Substitutions in a minibinder against a Myxococcia glutaredoxin family protein

The target was a glutaredoxin family protein from Myxococcia, or possibly one domain of it: MTSRSHRSTLLAALVLVTGCARNDDPAGRPPAAPVVRESSTEYSFFWFDSSGAVHRVGRVSDVPPEARDRVLVQPLDAAAAGGAWAFVADLRRPGENGAFPVQVLTREAYSEEVRQRMAASRPAETPATAADAGPTPALPAAGGKVVLYLTQGCPHCRRAKEWMTRAGIPFVERDIEADAAAARWVLQNTGSTAVPVFQVGQRVLQGFNPDALRQAVEAELGIRLL

The starting design was a helical minibinder of 89 residues: SKKEKLLKQYKGLVQLAQYMAYHKPEFRETVKSERDFNEAIFLINEMENAVDRGDLKKVRKKLRKVYDFYKEHFGEKNAMTQLLKDYLQ

Predicted starting complex, target first:
Amino acid sequence: MTSRSHRSTLLAALVLVTGCARNDDPAGRPPAAPVVRESSTEYSFFWFDSSGAVHRVGRVSDVPPEARDRVLVQPLDAAAAGGAWAFVADLRRPGENGAFPVQVLTREAYSEEVRQRMAASRPAETPATAADAGPTPALPAAGGKVVLYLTQGCPHCRRAKEWMTRAGIPFVERDIEADAAAARWVLQNTGSTAVPVFQVGQRVLQGFNPDALRQAVEAELGIRLL
Amino acid sequence: SKKEKLLKQYKGLVQLAQYMAYHKPEFRETVKSERDFNEAIFLINEMENAVDRGDLKKVRKKLRKVYDFYKEHFGEKNAMTQLLKDYLQ
């Protein structure tokens, strides 16, 4: 199990998130694994399909059987969020206490695992294999925040930040010119590098539309806006 | 399709490279000579042509040349170099 990405970019030191969660240091001590049970409703469950698309459901029973071996678990409660850590559950069989096994690893390590799994699922054929591999898919945002993909000097991005701040919407910034993983995510999810782009749970919004953004935040993050 | 999604991503990658080359002063601060700048533009445009033709094999060949140019002039730690490398793998 070899980590490919030792160049995980200019992480988040510039993320501007002054509210550092205890879990935002990937070199620190890993957090305790969440307790996941068949009946749990306090999490989002994500898996990546063979094309690299991410899927989300709110219940263990809604995860397709073929995807249950490596499910990314994200607590809905921001205080329980993994930060720089990923919680990865095996939802195939609970343990003796009714809880599913959950592994805690860095988000970078899990992202690399996903990339490797996708590459391994491609046929071992002609030279075109490398051209078809594509990049590592970006993980869903940690915690209950909007992810704003931007460039420096983008006027619409500045207006979006101001609006979200006034609305009390928690968000993090990712600069696609300085952060290869952020640029890759935008390319994979929109097919373009036009900004701003918002990741709101499972929704991707291209361009700043306050009404659409409010609706997405309330629907996906459970945040009631004033 | 997977091919169409990948080609769309390659097109976006080309467009980002073109934007940064033409509009970000940091590009010309590093790639100072007119010869090197013209080479960069030529390489990126060759990749664009391959993308527009839908020729994935040629796209990868041209992408490697663009990556090699970025690695040489901007180094491995540069974000665009890393992004180009990600699409080679």

The site ran from a target loop (I176 to D179) through a helix (A180 to T190) into another loop (G191 to T193). It offered hydrophobic surface at I176, A183 and L187, flanked by the charges of E177 and R184. The binder met it mainly with helices 1 and 5. Nothing here was measured; all structures and outcomes were computed. Each step was compared with the reference, the best design up to that point.

The first step was G12N+L16Q+K85F. Binder G12 lightly touched target L187 and G191 to T193, binder L16 rested against target T193, and K85 had no lasting contact. The variant was predicted to be strongly detrimental, and it could not be placed reliably on the target. A larger residue at 12 may have crowded the loop, or the polar glutamine may have weakened the packing at 16.

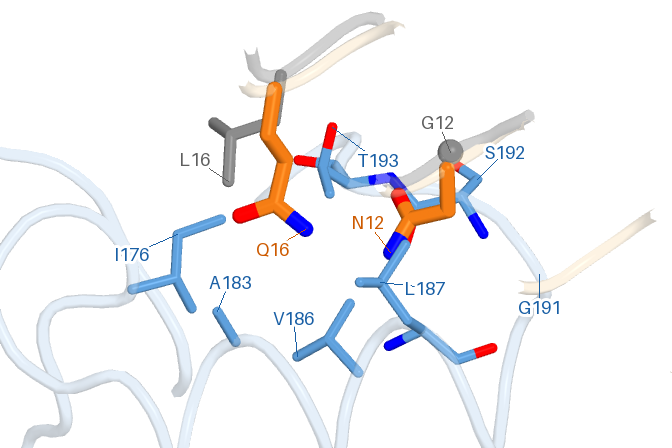
L16Q and G12N overlaid on the reference pose near target I176, L187 and T193, with old side chains gray, new ones orange and target residues blue. Only one of the repeated predictions is pictured each time, with dashes for its possible hydrogen bonds; some don't hold up in repeat predictions, and the text doesn't count them.

G12S+Q82R changed the same glycine, along with binder Q82, which grazed target A180. It was evaluated for its predicted effect on binding, and the call was very unfavorable. No dependable arrangement emerged. Glycine lets a helix approach another surface closely, so even serine may have been too large, although R82 could also have been responsible.

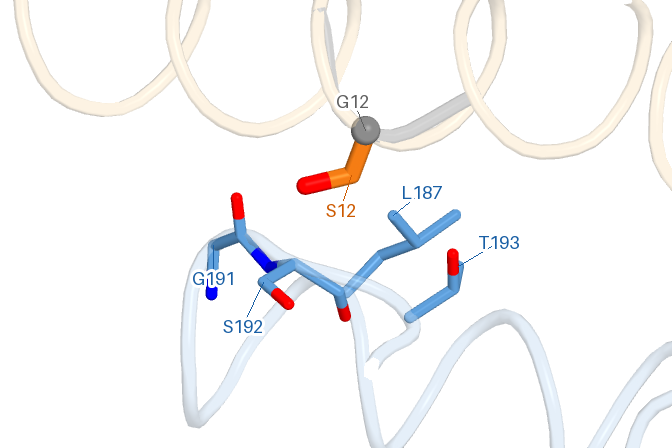
G12S overlaid on the reference pose beside target L187 and G191 to T193.

Next came L56V+L83I+Y87H. Binder L56 brushed target D132, L83 lay against target A183, R184 and L187, and Y87 against target P135 and L187. One would expect this variant to bind about as tightly as the reference, which was retained. The binder sat differently, and none of the new residues held a consistent contact. A similar outcome in another pose said little about their fit at the original site.

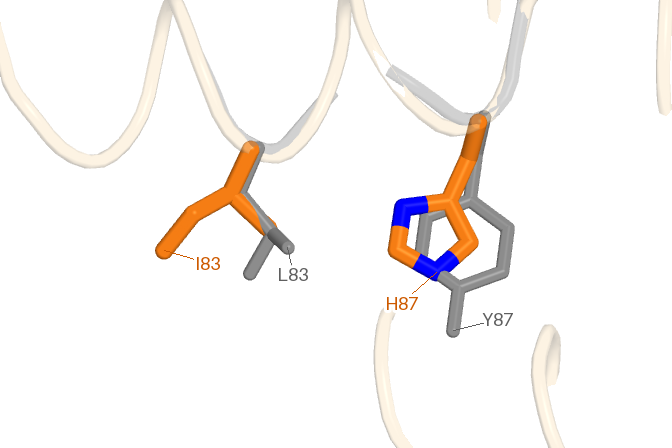
L83I and Y87H with the old binder laid onto the new pose, no target residue being close enough to draw.

L13F+Y19F+K24L altered binder L13, which leaned on target L187, and two neighbors of target E177: Y19 touched it lightly and K24 formed a salt bridge with it. The predicted call: much worse. The binder's placement became uncertain. Leucine cannot pair with a carboxylate as lysine does, and an aromatic ring at 13 may have fitted poorly against L187.

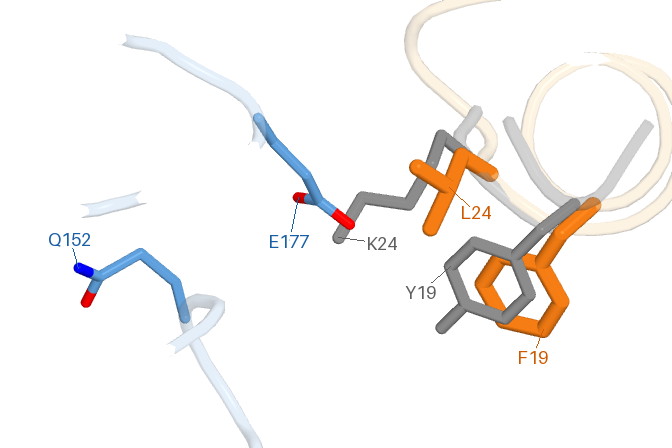
Y19F and K24L overlaid on the reference pose near target Q152 and E177.

A79Y+L83V+D86W lay entirely in helix 5, where binder A79 met target A178, L83 covered the target helix and D86 made a salt bridge with target R184. The computed verdict was severely detrimental, with no trustworthy pose. Two bulky rings may have held the helices apart, while valine offered less reach than leucine.

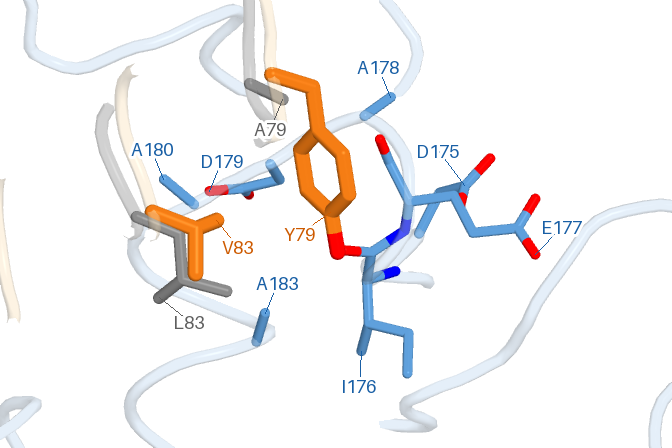
A79Y and L83V overlaid on the reference pose near target D175 to A180 and A183.

L56N+R60Q+D86L replaced binder residues touching target D132, A131 and R184, respectively. Its predicted effect on binding was neutral, and it was not kept. In a different pose, N56 and Q60 had no regular partners, while L86 lay against R184. Arginine has a hydrocarbon stem that leucine can cover, which may have offset the lost salt bridge.

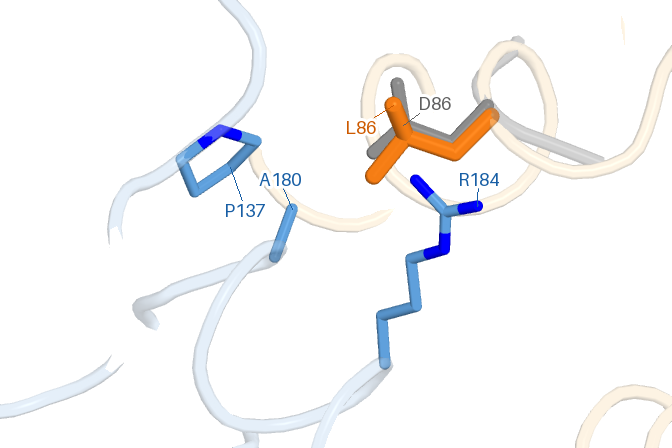
D86L with the old binder laid onto the new pose, near target P137, A180 and R184.

L16A+L88K shortened the binder leucine beside target T193 and put a charge at L88, which had no persistent target contact. One would expect the variant to bind far more weakly. It found no reliable position. Alanine may have left a gap at the interface, or lysine may have disturbed the binder's own packing.

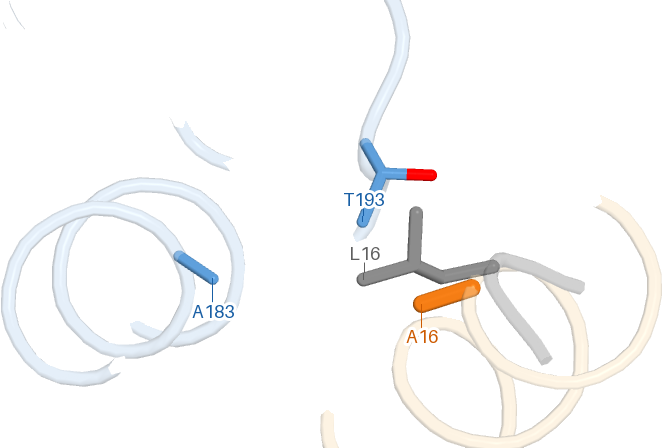
L16A overlaid on the reference pose near target A183 and T193.

K24A+D86E changed the binder's side of the salt bridges to target E177 and R184. The predicted call: much worse. The complex could not be modelled with confidence. Alanine removed a charge, whereas glutamate only moved one outward, making K24A the simpler explanation, though an unproven one.

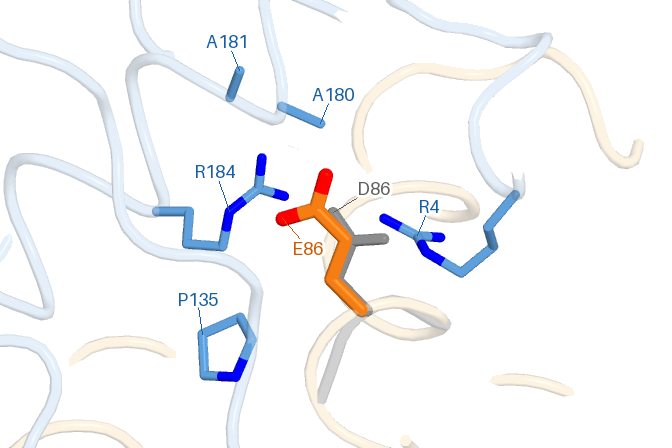
D86E overlaid on the reference pose near target A180, A181 and R184.

Q9P+M20K+L83V involved binder Q9, against target L187 and Q188, binder M20, against target E177, and L83 on the target helix. The computed verdict was detrimental, and the pose was uncertain. Proline lacks the backbone NH needed for helical hydrogen bonding and may have distorted helix 1. Valine may also have been too short at 83.

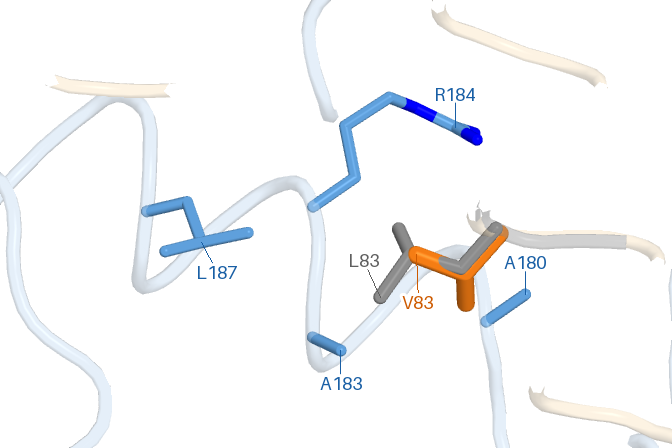
L83V overlaid on the reference pose near target A180, A183, R184 and L187.

L13F+L88Y+Q89I changed the binder leucine on target L187, the noncontacting L88, and Q89, which skimmed target A130. The predicted effect on binding was very unfavorable, with no credible placement. Both variants containing F13 had now fared badly, consistent with limited room there, although each carried other substitutions.

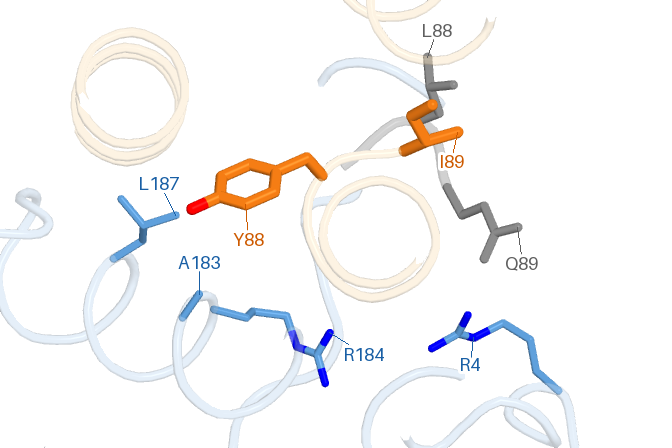
Q89I and L88Y overlaid on the reference pose near target R4, A183, R184 and L187.

L16F+D86S replaced the binder leucine against target T193 and the aspartate paired with target R184. One would expect this variant to bind far more tightly, and it became the reference. In a new pose, F16 reached target I176 and E177 as well as T193. S86 hydrogen-bonded to R184, including a bond involving backbone. The ring probably filled space that glutamine and alanine could not, and serine may have allowed a closer approach, but their contributions could not be separated.

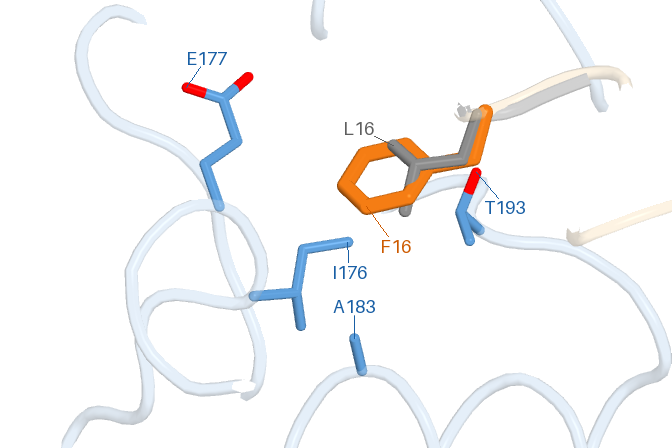
L16F with the old binder laid onto the new pose, near target I176, E177, A183 and T193.

Y10I+K61A, made with F16 and S86 in place, changed two binder residues with no lasting target contact in this reference. The predicted call: no difference, so the reference stood. The pose shifted, but neither new residue engaged the target, which probably explained the lack of effect.

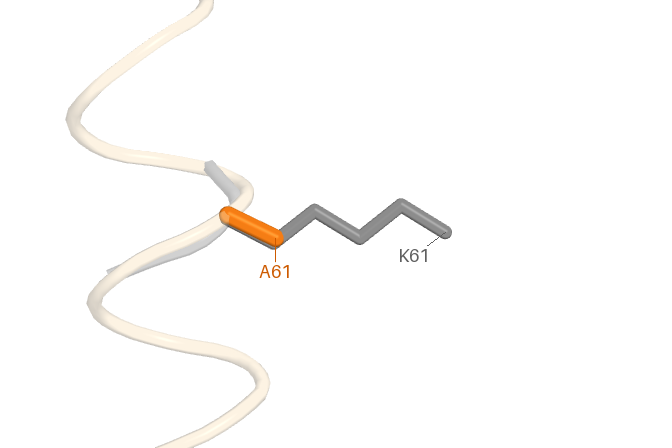
K61A with the old binder laid onto the new pose, no target residue being close enough to draw.

L13K+D52L changed the binder leucine against target L187 and an aspartate in helix 3 with no regular target partner. The computed verdict was strongly detrimental, and no dependable pose remained. Burying a charge against leucine is costly, so K13 was a plausible cause.

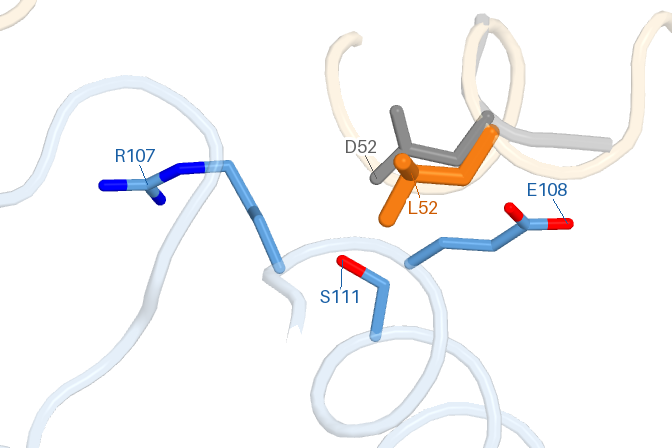
D52L overlaid on the reference pose near target R107, E108 and S111.

L13M+K24Y altered the binder's contact with target L187 and its salt bridge with target E177. Evaluated for predicted binding, it was very unfavorable, and its placement was unreliable. Methionine preserved hydrophobic character, while tyrosine gave up the positive charge, which suggested the lost salt bridge as the cause.

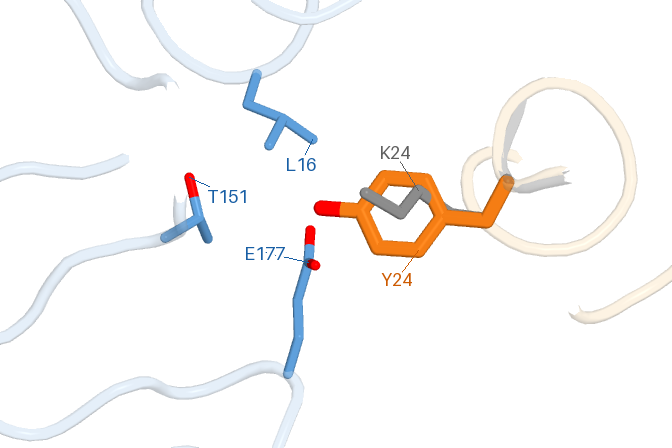
K24Y overlaid on the reference pose near target L16, T151 and E177.

L13M+K32D paired the same methionine with a charge reversal at binder K32, which grazed target R7. One would expect binding about as tight as that of the reference, which stayed. The pose shifted, M13 kept the contact with L187, and D32 had no stable partner. Flexible methionine could apparently stand in for leucine, strengthening the case against K24Y in the previous step.

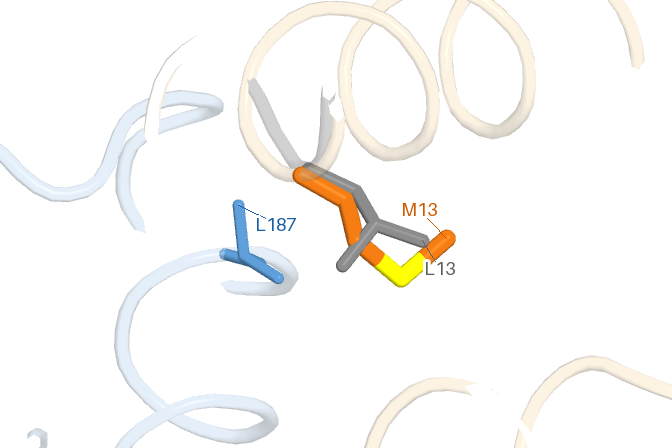
L13M with the old binder laid onto the new pose, beside target L187.

In E72K+Q82K+Y87F, binder E72 had no consistent target contact, Q82 brushed target A180, and Y87 now lay against target R184 and L187. The predicted call: better, and all three substitutions entered the reference. The pose changed, yet K72 remained unengaged and K82 and F87 kept their predecessors' partners. The contacts therefore did not explain the gain. Removing the tyrosine hydroxyl may have suited the nonpolar surface, or the added positive charge may have complemented the target's acidic loop.

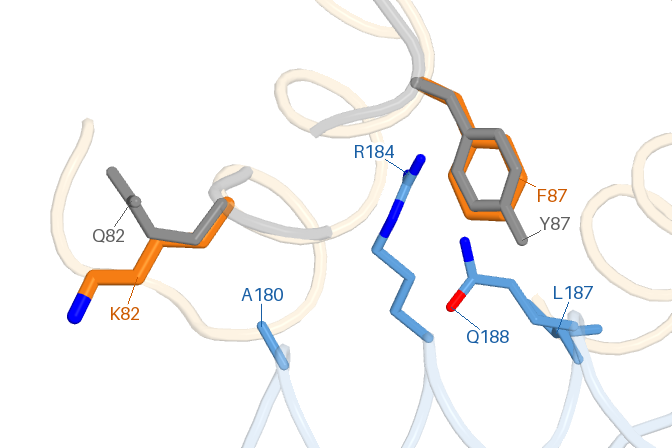
Y87F and Q82K near target A180, R184, L187 and Q188.

L13G+F87W changed two binder residues that rested on target L187, with F87 also covering target R184. The computed verdict was severely detrimental. The binder took another pose in which neither new residue maintained contact. Glycine removed a hydrophobic side chain and may have loosened the helix, while tryptophan may have been too large.

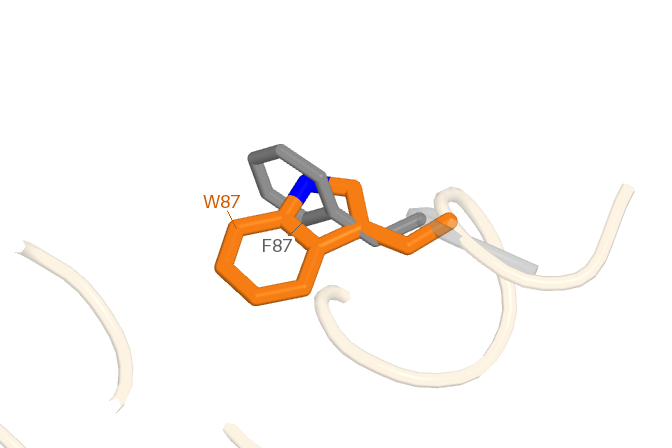
F87W with the old binder laid onto the new pose, no target residue being close enough to draw.

The best design overall carried L16F+E72K+Q82K+D86S+Y87F. It was predicted to be far better than the start, with a confidently modelled interface: SKKEKLLKQYKGLVQFAQYMAYHKPEFRETVKSERDFNEAIFLINEMENAVDRGDLKKVRKKLRKVYDFYKKHFGEKNAMTKLLKSFLQ

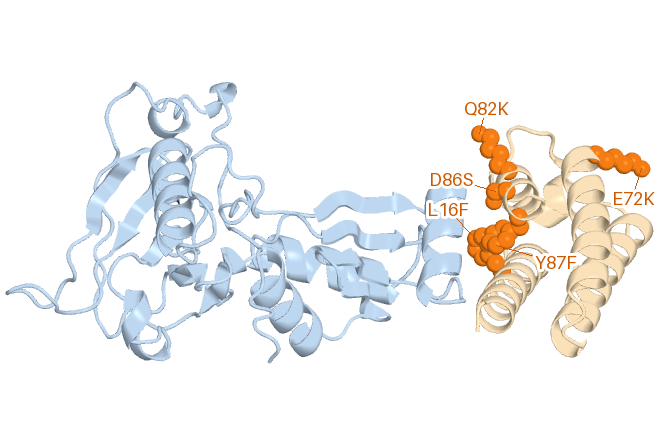
The final complex, with the target pale blue, the binder pale orange and side chains that differ from the start as orange spheres.

The predictions favored hydrophobic coverage of target L187 from both binder helices: leucine or methionine at 13, leucine at 83 and phenylalanine at 87. They also favored phenylalanine at binder 16, spanning target I176, E177 and T193. At the edges, they favored binder K24 paired with target E177 and a small hydrogen-bonding serine at 86 beside target R184, where a salt bridge appeared dispensable. Binder K8, Q9, M20 and A79 completed the interface, against target G191, L187 and Q188, E177, and A178, respectively.

Because substitutions always came in groups, the warnings were inferences. The predictions disfavored variants that enlarged binder G12, removed the charge at 24, put alanine or glutamine at 16, or placed phenylalanine, lysine or glycine at 13. The same held for proline at 9, tyrosine at 79, valine at 83 and tryptophan at 86 or 87. What they favored was a closely fitted hydrophobic center with polar partners for E177 and R184 on its flanks.